The target, a glutaredoxin domain-containing protein: MPKIIIYTTPTCVYCKMAKAFFKEHSLAYEEKDVASDLEARKTMVEKSGQLGVPVIDIGGQIVVGFDKSALTELSGVK

The starting design, a 73-residue minibinder: SDEDFEKEVEEVFEEFEKEVKEKGMSLEEQMDYLRKKLPGYNVFIAPEPDGYVDALVMNKNGKVVVKRLKINQ

In silico complex, binder last:
């Protein structure tokens, strides 16, 4: 199972949807709140080139936004 | 070097913070200020509650400098 890091803010609807997808498929993930964690915001921008959330690092591959098809493929779930 | 980049950006952030507090800049004016002072870099500004902003600057190598700045009086 690839390591999953999701970068979020508290008000991000698509972030909530992505976390629900991970939970539905029993995928462990680490959440980083970029509004409260400035180093996480820095890292998110370094990885993605953008401020927008969610940004998902799945096994070292960056998925911008809640792209269910990409997350399904990269995580190996059905 | 990345160290020279960081020092350059930090100096600009200090000047920016003083200017914003003195003049009261809109988000667009803040972005224009930083882009003029830091040509050739990618500039990002994220507004935060209670009169803060996160200013971020990325060089061509992908190194980011960030600072949370108080911008209200």

The site consisted of the target's helical residues L38, R41, K42, V45 and E46, flanked by loop residues V34 to D37 and G49 to L51. All structures and outcomes described here were predicted by a model, and none was measured in an experiment.

The starting binder faced this site with three strands. On the first, F44 lay against target V45, G49 and L51, A46 touched target R41 and L51, and E48 formed a salt bridge with R41. On the second, D54 also paired with that arginine, while L56 rested on target R41 and V45. On the third, V64 and V66 lined the target helix, and R68 reached the backbone of target A35. Each trial mutated the best design so far, called the template, and was compared with it.

Trial 1, M58F, scored far below the template. On the binder's second strand, M58 had only grazed target V45 and G49. With phenylalanine there, the model could not place the binder reliably, so there were no new contacts to inspect. A rigid ring may have fitted this spot less easily than a flexible chain.

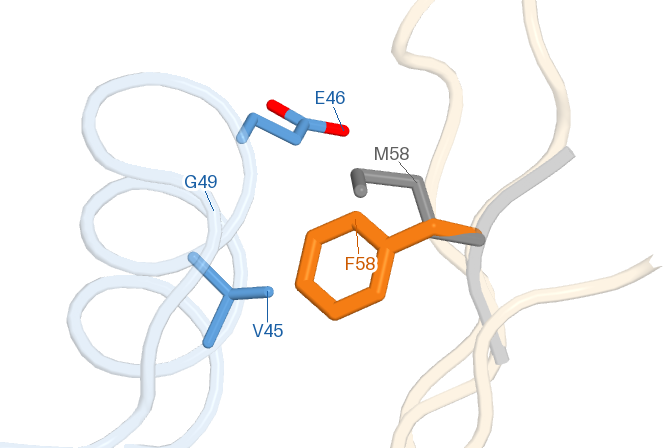
M58F overlaid on the template's pose near target V45, E46 and G49, with the old side chain gray, the new one orange and target residues blue. The close-ups each come from a single predicted structure, whose polar contacts are dashed; a bond that most other predictions lack is treated as absent in the text.

In trial 2, D54M+R68E was predicted to bind far worse. Binder D54 had touched target L38 and paired with R41, while binder R68 had hydrogen-bonded to the backbone of target A35. No dependable complex emerged. Methionine cannot form a salt bridge and glutamate cannot donate a hydrogen bond to a carbonyl, so either mutation could have been responsible.

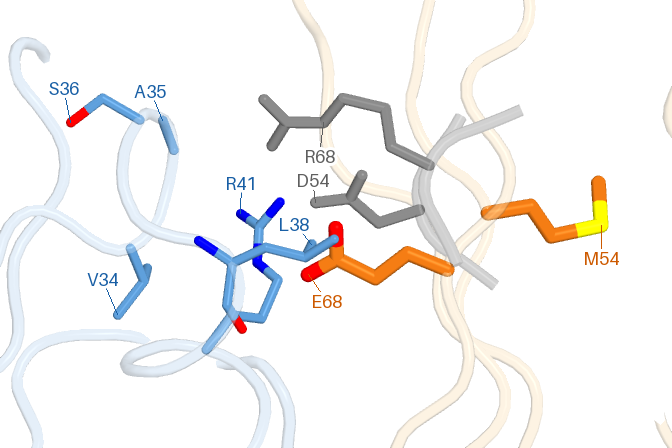
D54M+R68E on the template's pose, with target V34, A35, S36, L38 and R41.

A46F+K67F, in trial 3, underperformed by a wide margin in silico. The binder's small A46 had sat against target R41 and L51, whereas its K67 had made no lasting contact. The variant's position on the target was uncertain. Crowding by a ring at binder position 46 was a plausible cause, though the paired mutation could not be excluded.

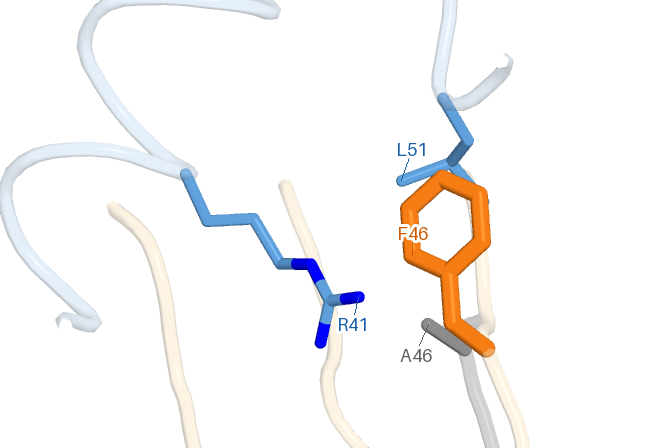
A46F on the template's pose, beside target R41 and L51.

Trial 4 introduced E48L+V64D, which was computed to be strongly unfavorable. Binder E48 had paired with target R41, and binder V64 had nestled against target K42, V45 and E46, with a backbone hydrogen bond to E46. The model settled on no clear arrangement. Aspartate would put a negative charge in a nonpolar contact beside a target glutamate, but its effect was not isolated.

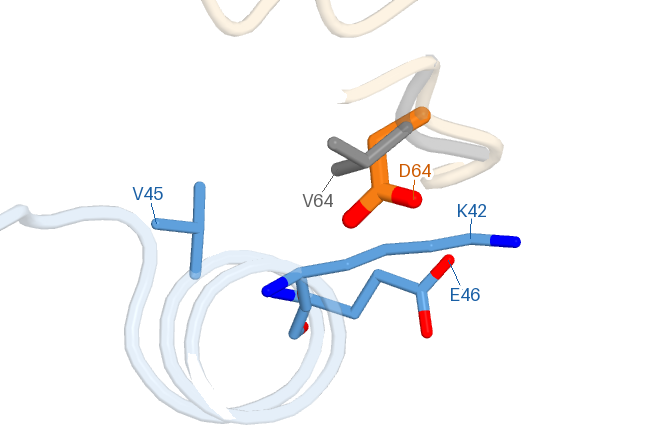
V64D on the template's pose, facing target K42, V45 and E46.

By the model, E48N+L56Q in trial 5 was far less likely to bind. The mutations removed the charge that binder E48 had offered target R41 and put a polar amide where binder L56 had covered target R41 and V45. No trustworthy pose resulted. Burying an amide without hydrogen-bond partners is generally costly and may have contributed.

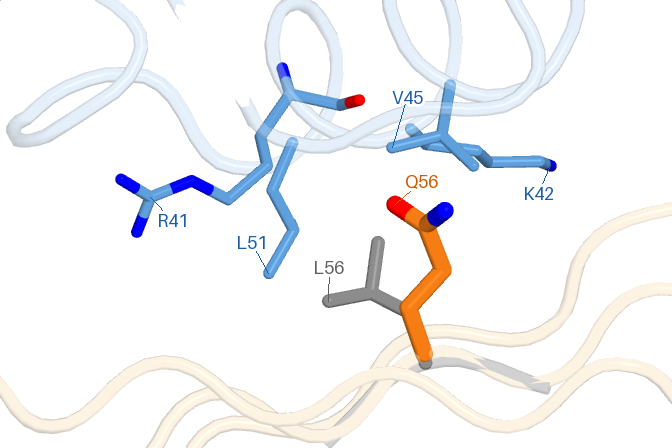
L56Q on the template's pose, among target R41, K42, V45 and L51.

Trial 6, M58R, scored above the template. Where methionine had only brushed target V45 and G49, arginine packed against both and hydrogen-bonded to the backbone of target V45 and E46. Carbonyls near the end of a helix are often free to accept hydrogen bonds, which probably suited a long, flexible side chain tipped with donors. M58R was carried forward.

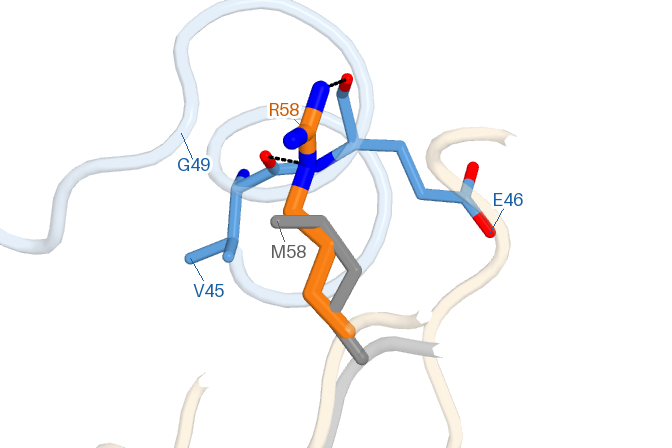
M58R beside target V45, E46 and G49.

In trial 7, F44L+E48D fell far below the new template in silico. Binder F44 had spread across target V45, G49, Q50 and L51, and binder E48 had reached target R41. The variant could not be positioned with confidence. Both mutations kept the chemical class while shrinking the side chain, suggesting that shape or reach mattered at one position at least.

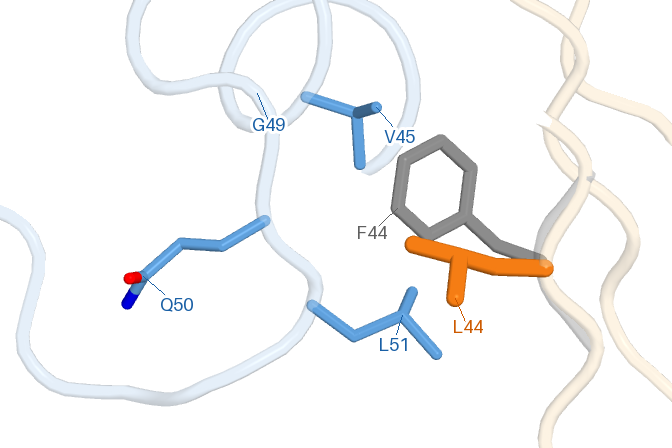
F44L on the template's pose, against target V45, G49, Q50 and L51.

E48K+L56K was predicted in trial 8 to bind far worse. Both original binder residues had contacted target R41, E48 through its charge and L56 through packing that extended to target V45. Lysines so near an arginine could have been repelled, although the model gave no reliable structure in which to check this.

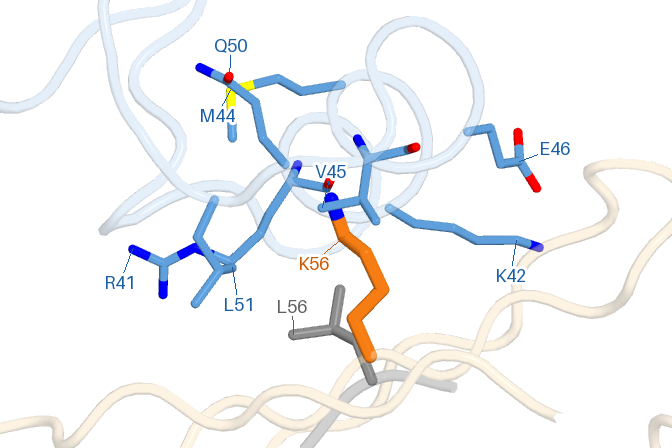
L56K on the template's pose, with nearby target residues including R41, K42 and V45.

Trial 9 combined A46K+D54A and was computed to be highly unfavorable. In the template, binder A46 had touched target L51, and binder D54 had lain against target L38 while pairing with R41. The binding mode became uncertain. Adding a long cation and removing an anion probably left this face less hospitable to the target arginine.

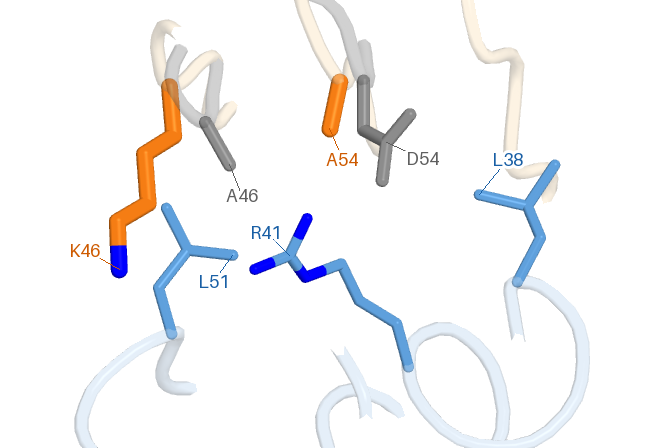
A46K+D54A on the template's pose, near target L38, R41 and L51.

With F44M+V66Y, trial 10 greatly underperformed in silico. Binder F44 had covered target V45 and the G49 to L51 loop, while binder V66 had fitted against target L38 and K42. Without a credible pose for the variant, the loss of a flat ring at one position could not be separated from the added bulk at the other.

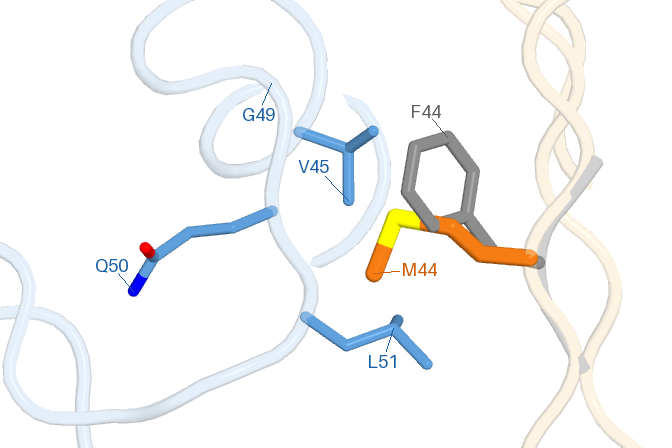
F44M on the template's pose, beside target V45, G49, Q50 and L51.

Trial 11, F44L+V64Y, scored far below the template. Leucine again replaced the binder's ring over target V45 and the adjoining loop, and tyrosine replaced the compact valine against target K42, V45 and E46. The model found no convincing placement. Both variants containing F44L had now fared badly, but each carried a second interface mutation.

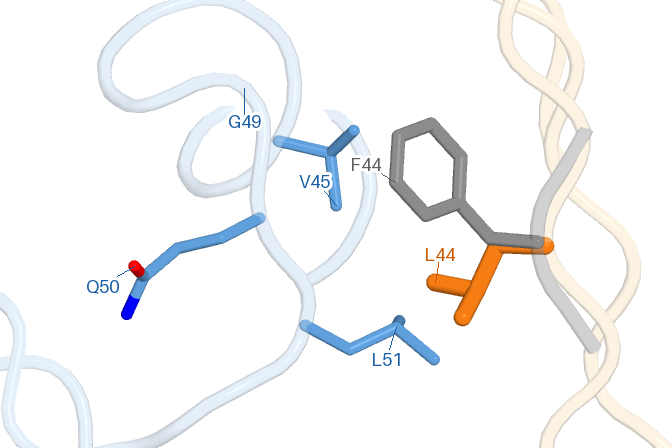
F44L overlaid on the template's pose, with target V45, G49, Q50 and L51.

In trial 12, V66L was predicted to bind worse. Leucine kept valine's contacts with target L38 and K42 and also reached R41, but binder D54 lost its packing against target L38. The larger side chain apparently intruded on a neighbor, showing how a gained contact could come with a net loss.

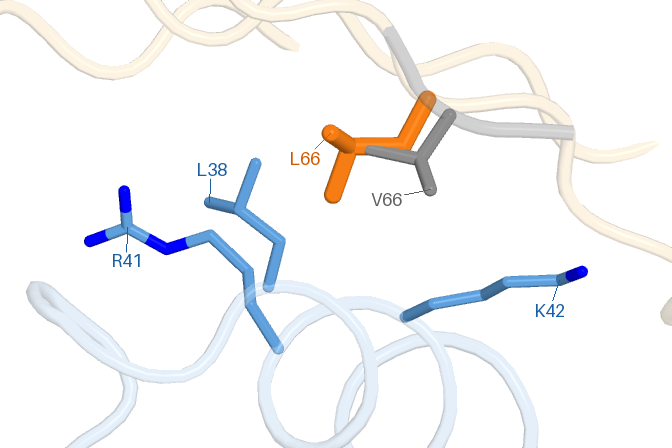
V66L against target L38, R41 and K42.

F44E made the design in trial 13 far less likely to bind, by the model. The binder's phenyl ring had rested on target V45, G49, Q50 and L51, and with glutamate no well-defined complex formed. This single mutation tied the loss to binder position 44, where a carboxylate was presumably a poor match for a largely nonpolar patch.

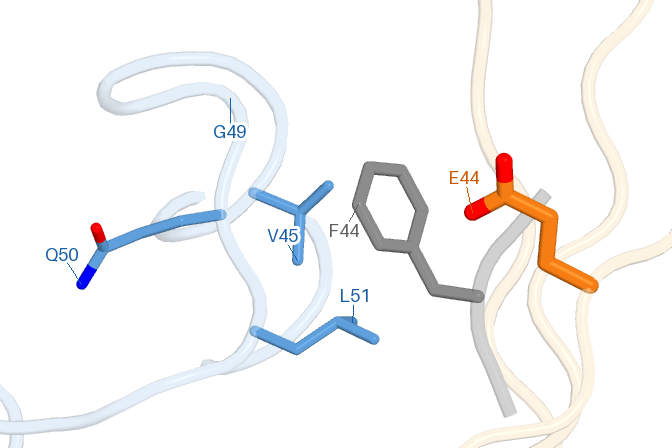
F44E near target V45, G49, Q50 and L51.

Trial 14 tested L56K+R58K, which was computed to be very unfavorable. Binder L56 had packed against target R41 and V45, and binder R58 had bonded to the backbone of target V45 and E46. The new pose was unresolved. Lysine would bring charge into the leucine's nonpolar contact and offer less hydrogen-bonding reach than arginine, and either could have hurt.

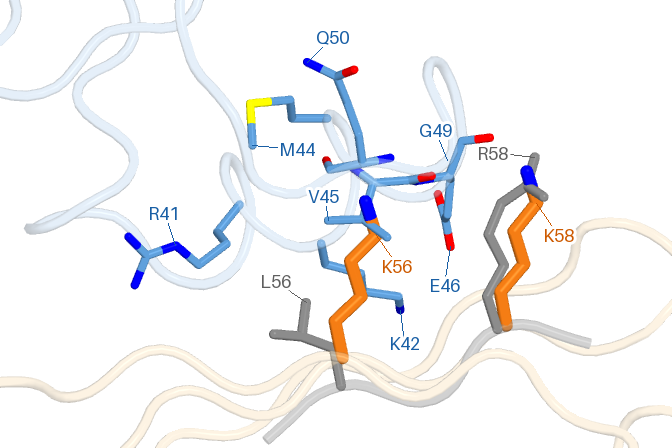
L56K+R58K on the template's pose, with target residues including R41, V45, E46 and G49.

F44Y+L56F, in trial 15, scored far below the template. Binder Y44 kept target V45, G49 and L51, lost Q50 and added a hydrogen bond to the G49 backbone. Binder F56 extended beyond leucine's contacts to target L38, K42 and L51. Meanwhile, binder D54 stopped packing against target R41, and binder R68 lost both its bond to target A35 and its proximity to R41. The extra bulk seemed to have unsettled the surrounding interface.

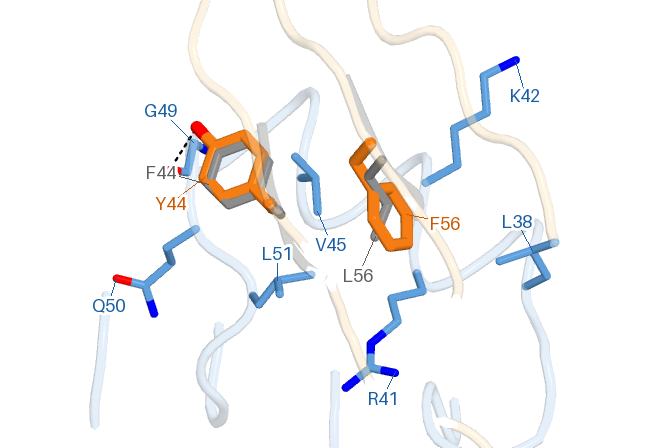
F44Y+L56F among target L38, R41, K42, V45, G49, Q50 and L51.

In trial 16, N42R+V66A outperformed the template in silico. Binder N42 had made no consistent contact, whereas R42 hydrogen-bonded to the backbone of target G49. Binder A66 still touched target L38 and K42 despite its smaller size. The gain could have come from the new bond, an easier fit against the helix, or both. Both mutations entered the template.

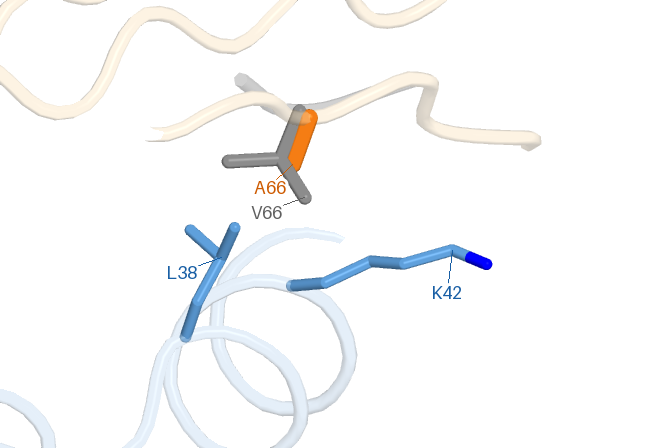
V66A beside target L38 and K42.

Trial 17, E48L+G62R, was predicted to bind better. Binder E48 had touched target A35 and paired with R41, and leucine kept only the A35 contact. Binder R62, like the glycine before it, merely skimmed target E46. Elsewhere, binder R68 gained a hydrogen bond to the backbone of target S36 and no longer sat near the like charge of R41. That rearrangement may have outweighed the lost salt bridge, though neither mutation could be credited alone. Both were kept, and the result pointed to V64D as the likelier problem in trial 4.

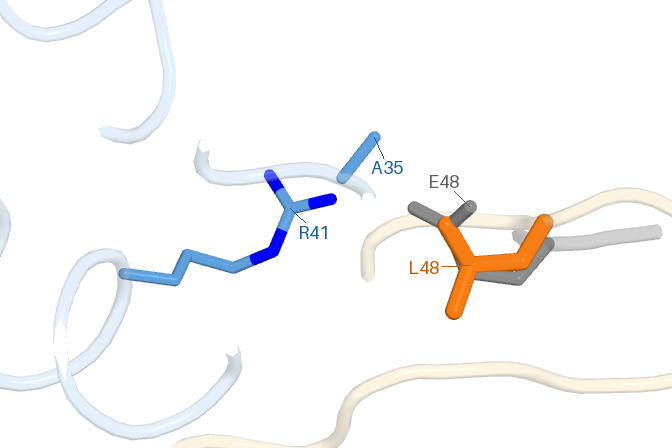
E48L near target A35 and R41.

L56F, on its own in trial 18, scored below the template. The ring kept target R41 and gained L38, K42 and L51, but gave up V45. Binder D54 lost its packing and salt bridge with target R41, and binder R68 lost its bond to target A35. As in trial 15, a large residue here appeared to make contacts at its neighbors' expense.

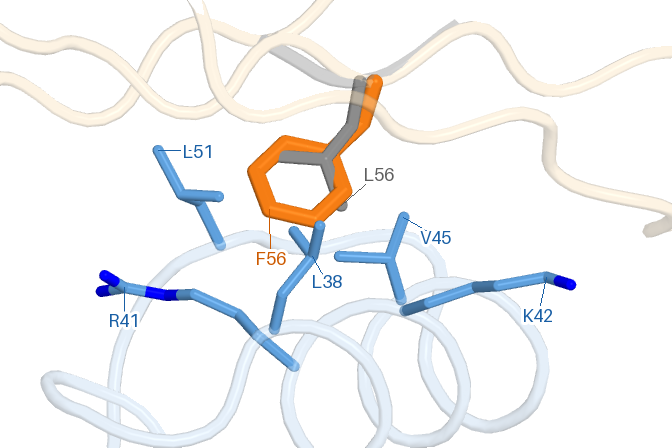
L56F among target L38, R41, K42, V45 and L51.

The best design was therefore the one from trial 17, which carried N42R+E48L+M58R+G62R+V66A. It was predicted to bind far better than the starting design, and its interface was modelled with confidence.

Its sequence: SDEDFEKEVEEVFEEFEKEVKEKGMSLEEQMDYLRKKLPGYRVFIAPLPDGYVDALVRNKNRKVVAKRLKINQ

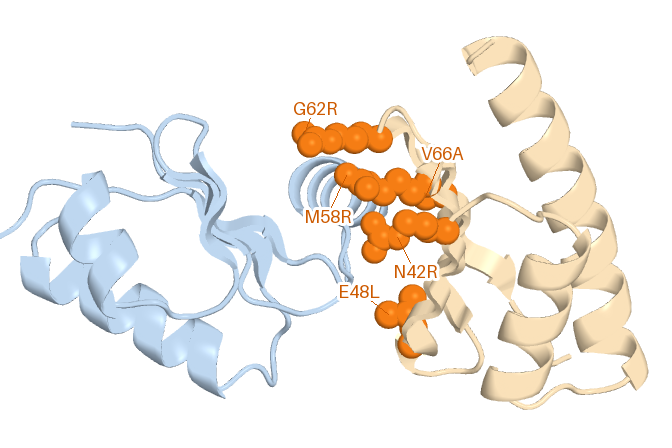
The final complex, with the target pale blue, the binder pale orange and the side chains that differ from the start as orange spheres.

Overall, the predictions favored a closely fitted nonpolar center on the binder: phenylalanine at 44 over target V45, G49 and L51, leucine at 56 against target R41 and V45, valine at 64 along the helix, and small residues at 46 and 66. They favored keeping binder D54 as the partner of target R41, while binder position 48 could trade its charge for leucine, at least alongside G62R. Around this center, the preferred design used arginines to hydrogen-bond to the target's backbone, with binder R42 reaching G49, R58 reaching V45 and E46, and R68 reaching A35 and S36.

The predictions argued most directly against an acid at binder position 44, phenylalanine at 56 or 58, and leucine at 66, each tested alone. Paired mutations also cast doubt on polar or charged residues at 56, bulky ones at 46, and aspartate or tyrosine at 64. By the model, this target was best served by a center that was not overfilled and by hydrogen-bond donors around its rim.